# Side-chain preferences of a nanobody against a PD-(D/E)XK nuclease family transposase

## The starting complex

The starting design is a 121-residue nanobody modelled against the strands and an adjoining loop of its target, a PD-(D/E)XK nuclease family transposase. All structures and binding effects are computed rather than measured, and may be mistaken.

Target sequence: MINSLQIKLHKGQLDELKDEPASLLSFLNVIFKPLSANYEQLKHALEREFRPEGSPEVTRLNFDRIKFDENTGQGSFRIVLDIDYAFGCEDLVTHKKNQTSEWTFIVDYKLLIINLYSSPFIDSRSTAEEF

Starting nanobody: EVQLVESGGGLVQPGGSLTLSCAASGSIGLINSMAWYRQAPGKKRELVAGITEEGIIEYMDSVKGRFTISRDNAKNSVYLQMNSLRAEDTAVYYCTAFVIRLRDLKAFDEWGQGTLVTVSS

In silico complex, binder last:
Amino acid sequence: MINSLQIKLHKGQLDELKDEPASLLSFLNVIFKPLSANYEQLKHALEREFRPEGSPEVTRLNFDRIKFDENTGQGSFRIVLDIDYAFGCEDLVTHKKNQTSEWTFIVDYKLLIINLYSSPFIDSRSTAEEF
Amino acid sequence: EVQLVESGGGLVQPGGSLTLSCAASGSIGLINSMAWYRQAPGKKRELVAGITEEGIIEYMDSVKGRFTISRDNAKNSVYLQMNSLRAEDTAVYYCTAFVIRLRDLKAFDEWGQGTLVTVSS
């Protein structure tokens, strides 16, 4: 299942978006600052991704393996997350750590929008870019 | 390959109205957003209005309340209703599209040829 997010950026946030590891991490932590609307959208998307396994709740979320190409505006990252599952039984909660979710993103510099996509949407090393 | 065709430009008096249209054809991907830019003589090209497939809309400050952008996703078309036109709105208006090729998530900026809007007595 592909999850997508479309998030409006401010001009200042794009200044942090550079092909440097610390800057890339800072950018993601700023746009997905805990308790922000963007963070809640991301949490809900992740909970949808893990939903078939009970009632998931994301309890911790970190970014790593961050890549960005300044020439194309395209990048990727991995989310490492902890999840609590509540099952229909009373008081039954399962704790899972270090689950992962792979994301790609594309920046629209004209409208100041970042488009983010999850799941193994592009997992092939095919060069067939036309069908 | 996406091709963009603008129409609706012309000569109009101050205070008048025009509707610009832009139709995209030959799409091989997702037209994620469409926008109108304008360029007046001797000036840099500037964003006028934009709209995404999901309905996020942006306007430059000087056109808010006078211009309305809308999109027909089924026809891959975008429209700019321009009301209360002023002399400073005189420019060549360009349609642009941000196209995402879904198989590899590559993005492409496509531009139309432009349509002239002249606001003059």

Numbering is sequential along each chain and follows no antibody scheme. The binder's CDR3 lies across target I106, reaching target Q74 and Y117. CDR2 meets target Q6, K8 and I113, while CDR1 hydrogen-bonds to target D108 and N115. Framework residues Y37 and L47 rest against target K110 and L111, respectively. Each variant is made from, and compared with, the best design so far, called the incumbent.

## CDR3 along the target strands

A97W in CDR3 is predicted to be a large regression from the incumbent. The alanine only grazes target K110, and with tryptophan the binder cannot be placed reliably. There may be too little room for an indole at the base of the loop.

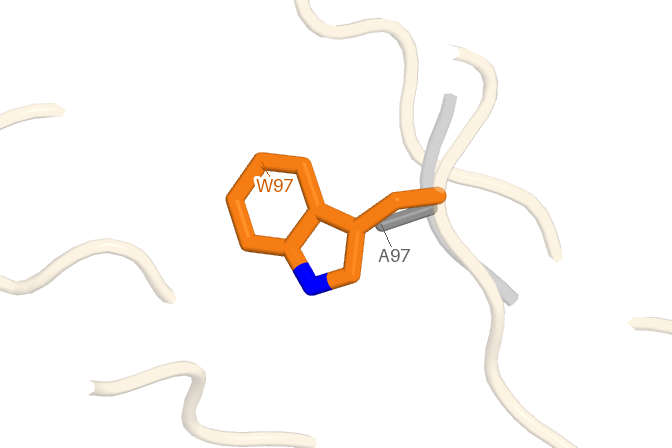
A97W laid onto the earlier pose, with the old side chain gray and the new one orange; target residues, blue in close-ups, are too distant to be drawn here. These views use one predicted model apiece and draw its polar contacts as dashes; the discussion ignores those that don't recur across predictions.

In the calculations, I100Y appears to compromise binding severely. This CDR3 isoleucine lies against target I106, whereas the tyrosine variant has no dependable pose. A longer, polar-tipped ring plausibly fits this aliphatic contact poorly.

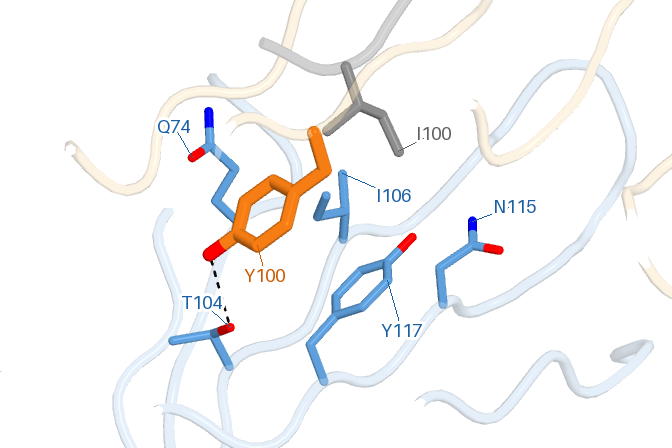
I100Y with target Q74, T104, I106, N115 and Y117.

The predicted affinity of the D109A variant comes out far behind the incumbent's. Alanine removes the CDR3 carboxylate that forms a salt bridge with target K110. No convincing complex emerges, suggesting that the charge pair helps anchor the loop.

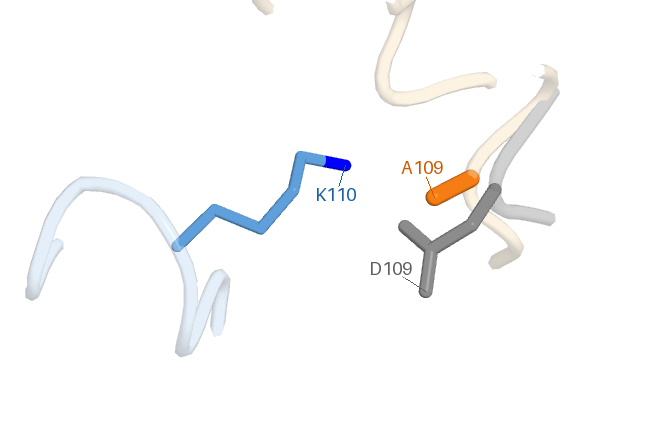
D109A laid onto the earlier pose, beside target K110.

Compared with the incumbent, the binder carrying L105I shows a gain in predicted affinity, and the substitution is kept. Both CDR3 residues contact target T104, I106, Y117 and I122 and make a backbone hydrogen bond to target Q74. Elsewhere, binder R103 leaves target E130. These contacts do not explain the gain, though β-branching may steady the loop.

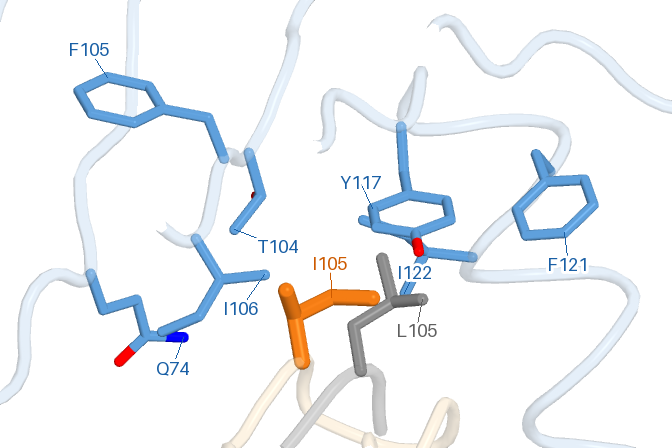
L105I among target Q74, T104, I106, Y117 and I122.

F98S, also in CDR3, is expected to hurt binding greatly. Phenylalanine covers target I106 and D108, and the serine variant finds no reliable placement. A small polar side chain presumably cannot replace that broad nonpolar surface.

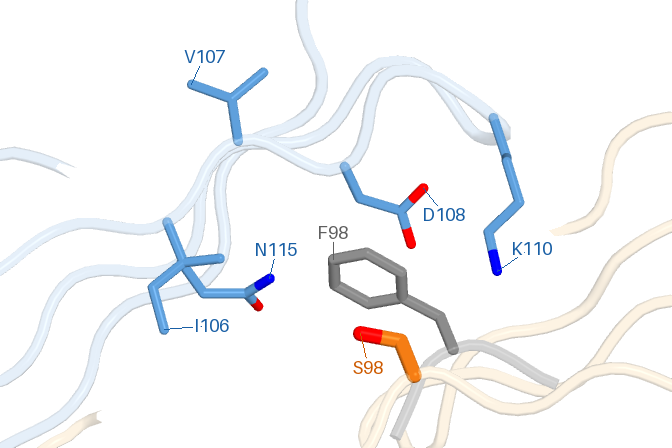
F98S with target I106, V107, D108, K110 and N115.

## CDR2 and the surface around target Q6, K8 and K110

E54Q is a predicted improvement and joins L105I in the incumbent. Glutamate and glutamine both lean on target Q6 from CDR2, so no new contact accounts for the result. A neutral amide may cost less to shield from water than a carboxylate.

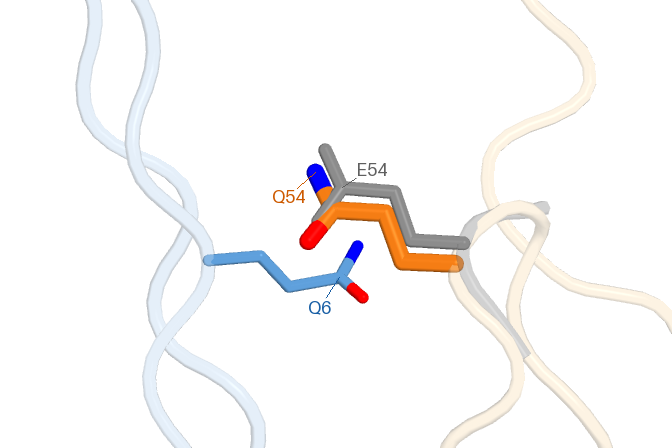
E54Q beside target Q6.

As modelled, I56W appears to weaken binding. The CDR2 isoleucine fits against target Q6 and I113, and tryptophan trades both for target K8. Binder D104 also loses its backbone hydrogen bond to target Q74, so the added bulk may disturb how CDR3 sits.

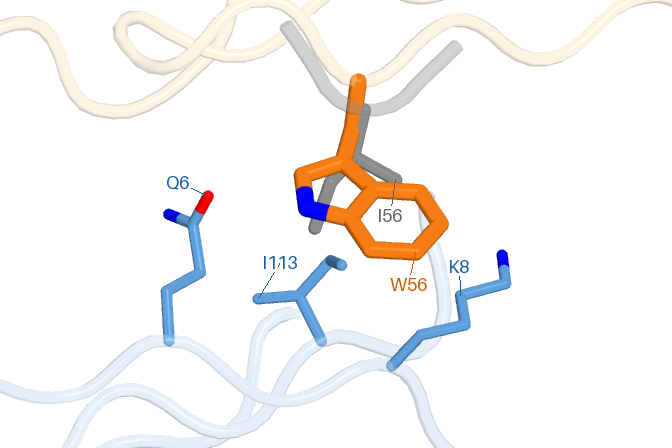
I56W with target Q6, K8 and I113.

The computed affinity of the T96S variant falls behind the incumbent's. Threonine, at the base of CDR3, now only brushes target K110, whereas serine hydrogen-bonds to it. Binder L30 also gains contact with target Y117, and binder N32 bonds to target Q6 and Y117. These additions leave the decline unexplained, although the lost methyl group may support the nanobody's own structure.

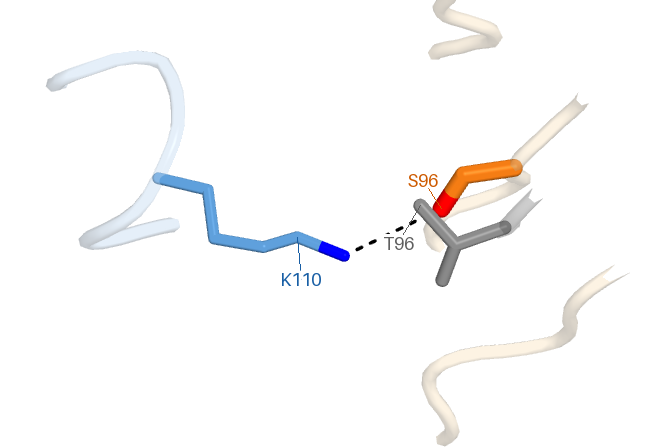
T96S beside target K110.

Relative to the incumbent, the binder carrying E58K shows a large loss of predicted affinity. The CDR2 glutamate forms a salt bridge with target K8. Lysine instead pairs with target D123 in a different pose, probably because like charges make the original arrangement unfavorable.

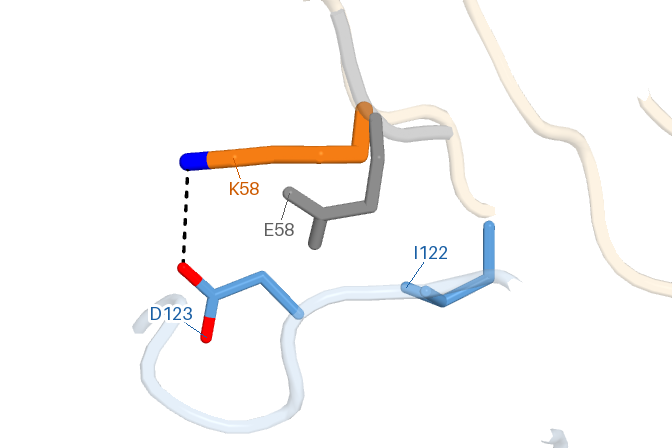
E58K near target I122 and D123, with the old binder laid onto the new pose.

E53D, in CDR2, is predicted to help binding and is carried forward with E54Q/L105I. Both acids hydrogen-bond to target Q6, so the contact alone does not distinguish them. The shorter aspartate may give up less flexibility in making that bond.

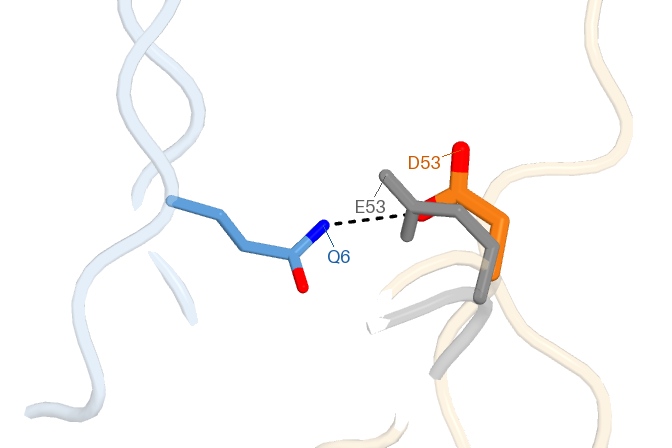
E53D beside target Q6.

D53H, at the same position, is a large predicted regression from the new incumbent. Histidine scarcely engages target Q6, and the hydrogen bond disappears. Binder N32 gains a bond to target Y117, but binder L102 leaves that ring and binder D104 loses its backbone bond to target Q74. A compact hydrogen-bond acceptor seems to suit this site best.

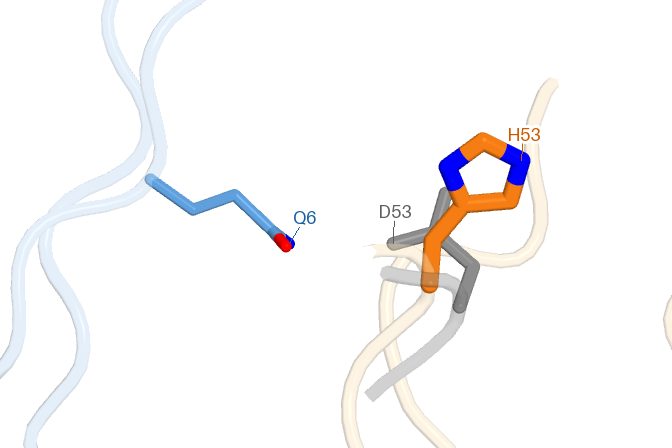
D53H beside target Q6.

## Nonpolar and charged contacts of CDR3 and CDR2

In the model, L102E appears to compromise binding. In the incumbent, this CDR3 leucine rests on target Y117 and R125. Glutamate holds no lasting contact despite the nearby arginine, suggesting that packing matters more here than charge. The backbone bond from binder D104 to target Q74 is lost too, as is the contact of binder I105 with target T104.

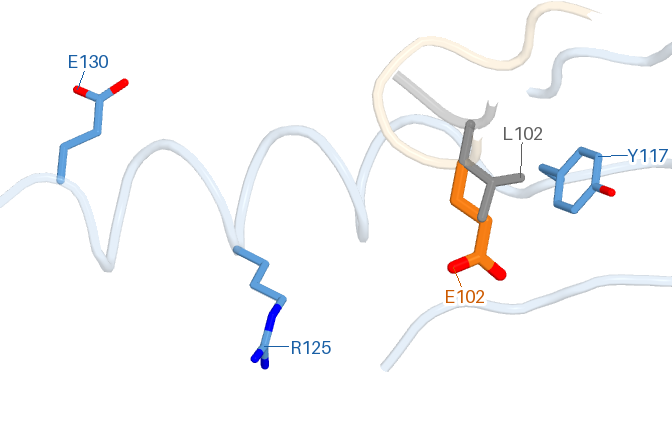
L102E with target Y117, R125 and E130.

The predicted affinity of the F98L variant comes out behind the incumbent's. Phenylalanine now spans target I106, V107 and D108, of which leucine reaches only D108. Binder E58, I100 and L102 also lose packing against target K8, N115 and Y117, respectively. Hydrophobicity without the ring's breadth seems insufficient.

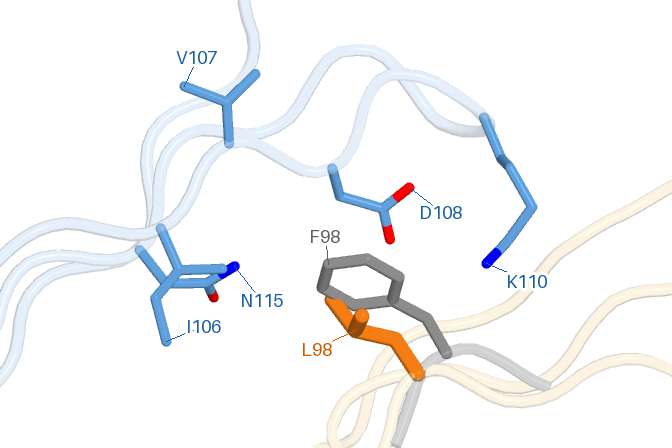
F98L with target I106, V107, D108, K110 and N115.

Against the incumbent, the binder carrying F98N shows a steep loss of computed affinity. Asparagine gives up target I106 and V107 and only skims target D108 and K110, with the same losses elsewhere as leucine. Leucine thus fares better than either polar replacement, consistent with a need for nonpolar surface.

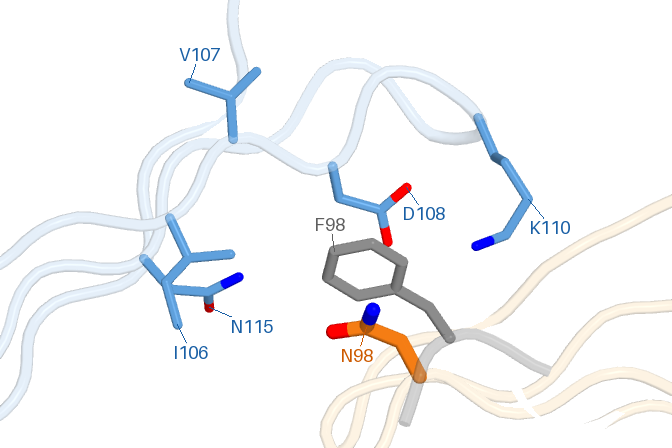
F98N with target I106, V107, D108, K110 and N115.

Back in CDR2, E58R is expected to hurt binding badly. The salt bridge to target K8 gives way to a hydrogen bond with the backbone of target K110 and packing against target L111 and L112. The pose shifts, and CDR3 loses its hold on target Q74 and I122. As with lysine, repulsion from target K8 is a likely cause.

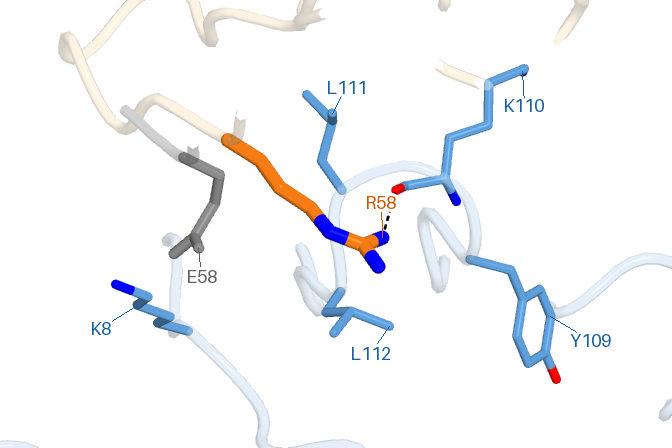
E58R with target K8, Y109, K110, L111 and L112.

## CDR3 near the target helix and target Q74

L102D is predicted to be a large regression from the incumbent. Like glutamate, aspartate abandons target Y117 and R125, while binder D104 and I105 lose their respective contacts with target Q74 and T104. The contacts do not explain the heavier penalty, but aspartate has even less nonpolar length with which to replace leucine.

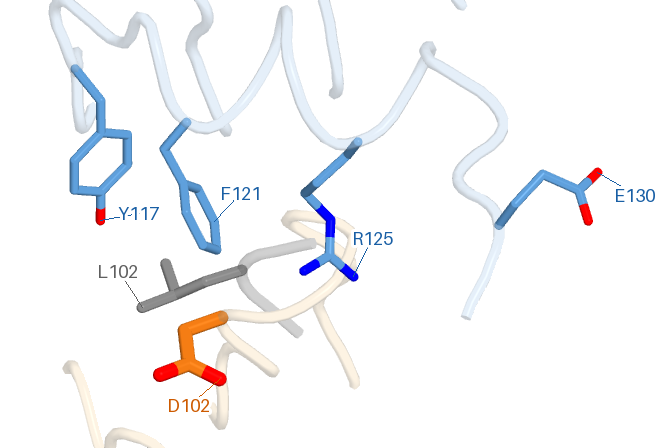
L102D with target Y117, F121, R125 and E130.

By prediction, R103K appears roughly neutral, and the incumbent keeps its arginine. That side chain makes only glancing contact with target I122 and S126, and lysine has no persistent partner. There is apparently little to lose in this exchange.

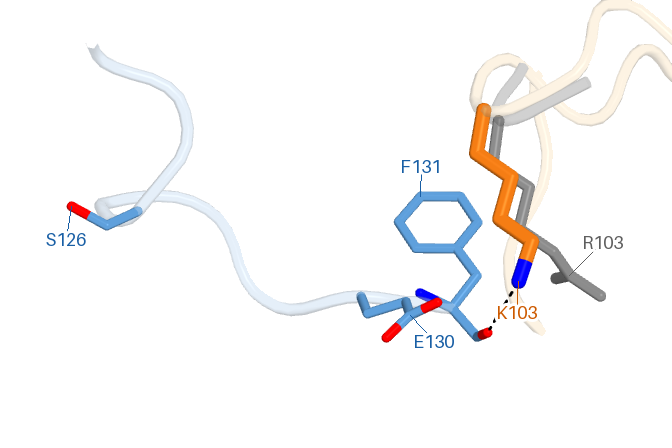
R103K with target S126, E130 and F131.

The modelled affinity of the A107W variant comes out far behind the incumbent's. Alanine sits against target I106. Tryptophan keeps that contact, adds packing against target Q74 and hydrogen-bonds to the backbone of target T72. However, binder D104 loses its backbone bond to target Q74, suggesting that the ring crowds the loop.

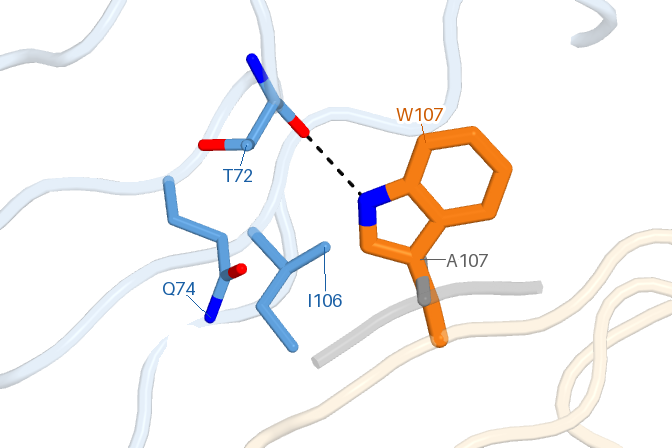
A107W with target T72, Q74 and I106.

## The interface as a whole

The best design overall is E53D/E54Q/L105I. It is predicted to bind far better than the start, with an interface modelled at moderate confidence.

Final nanobody: EVQLVESGGGLVQPGGSLTLSCAASGSIGLINSMAWYRQAPGKKRELVAGITDQGIIEYMDSVKGRFTISRDNAKNSVYLQMNSLRAEDTAVYYCTAFVIRLRDIKAFDEWGQGTLVTVSS

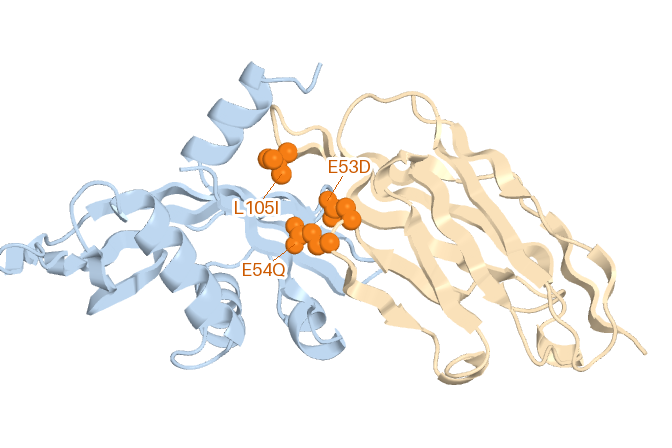
The final complex, with the target pale blue, the binder pale orange and the E53D/E54Q/L105I side chains as orange spheres.

The predictions favor a nonpolar CDR3 surface over target I106 and Y117. On the binder, this means phenylalanine at 98, isoleucine at 100 and 105, and leucine at 102, with the backbone at 104 and 105 bonded to target Q74. They also favor acids opposite the target's lysines: binder E58 for target K8 and binder D109 for target K110. Around target Q6, the preferred binder residues are aspartate at 53, glutamine at 54 and isoleucine at 56. Threonine is preferred to serine at binder 96, while peripheral position 103 accepts arginine or lysine.

The predictions disfavor large aromatics at binder 56, 97, 100 and 107, histidine at 53, positive charge at 58, acids at 102, smaller side chains at 98 and removal of the acid at 109. Extra contacts are no guarantee of better predicted binding, particularly when they come at the expense of existing ones.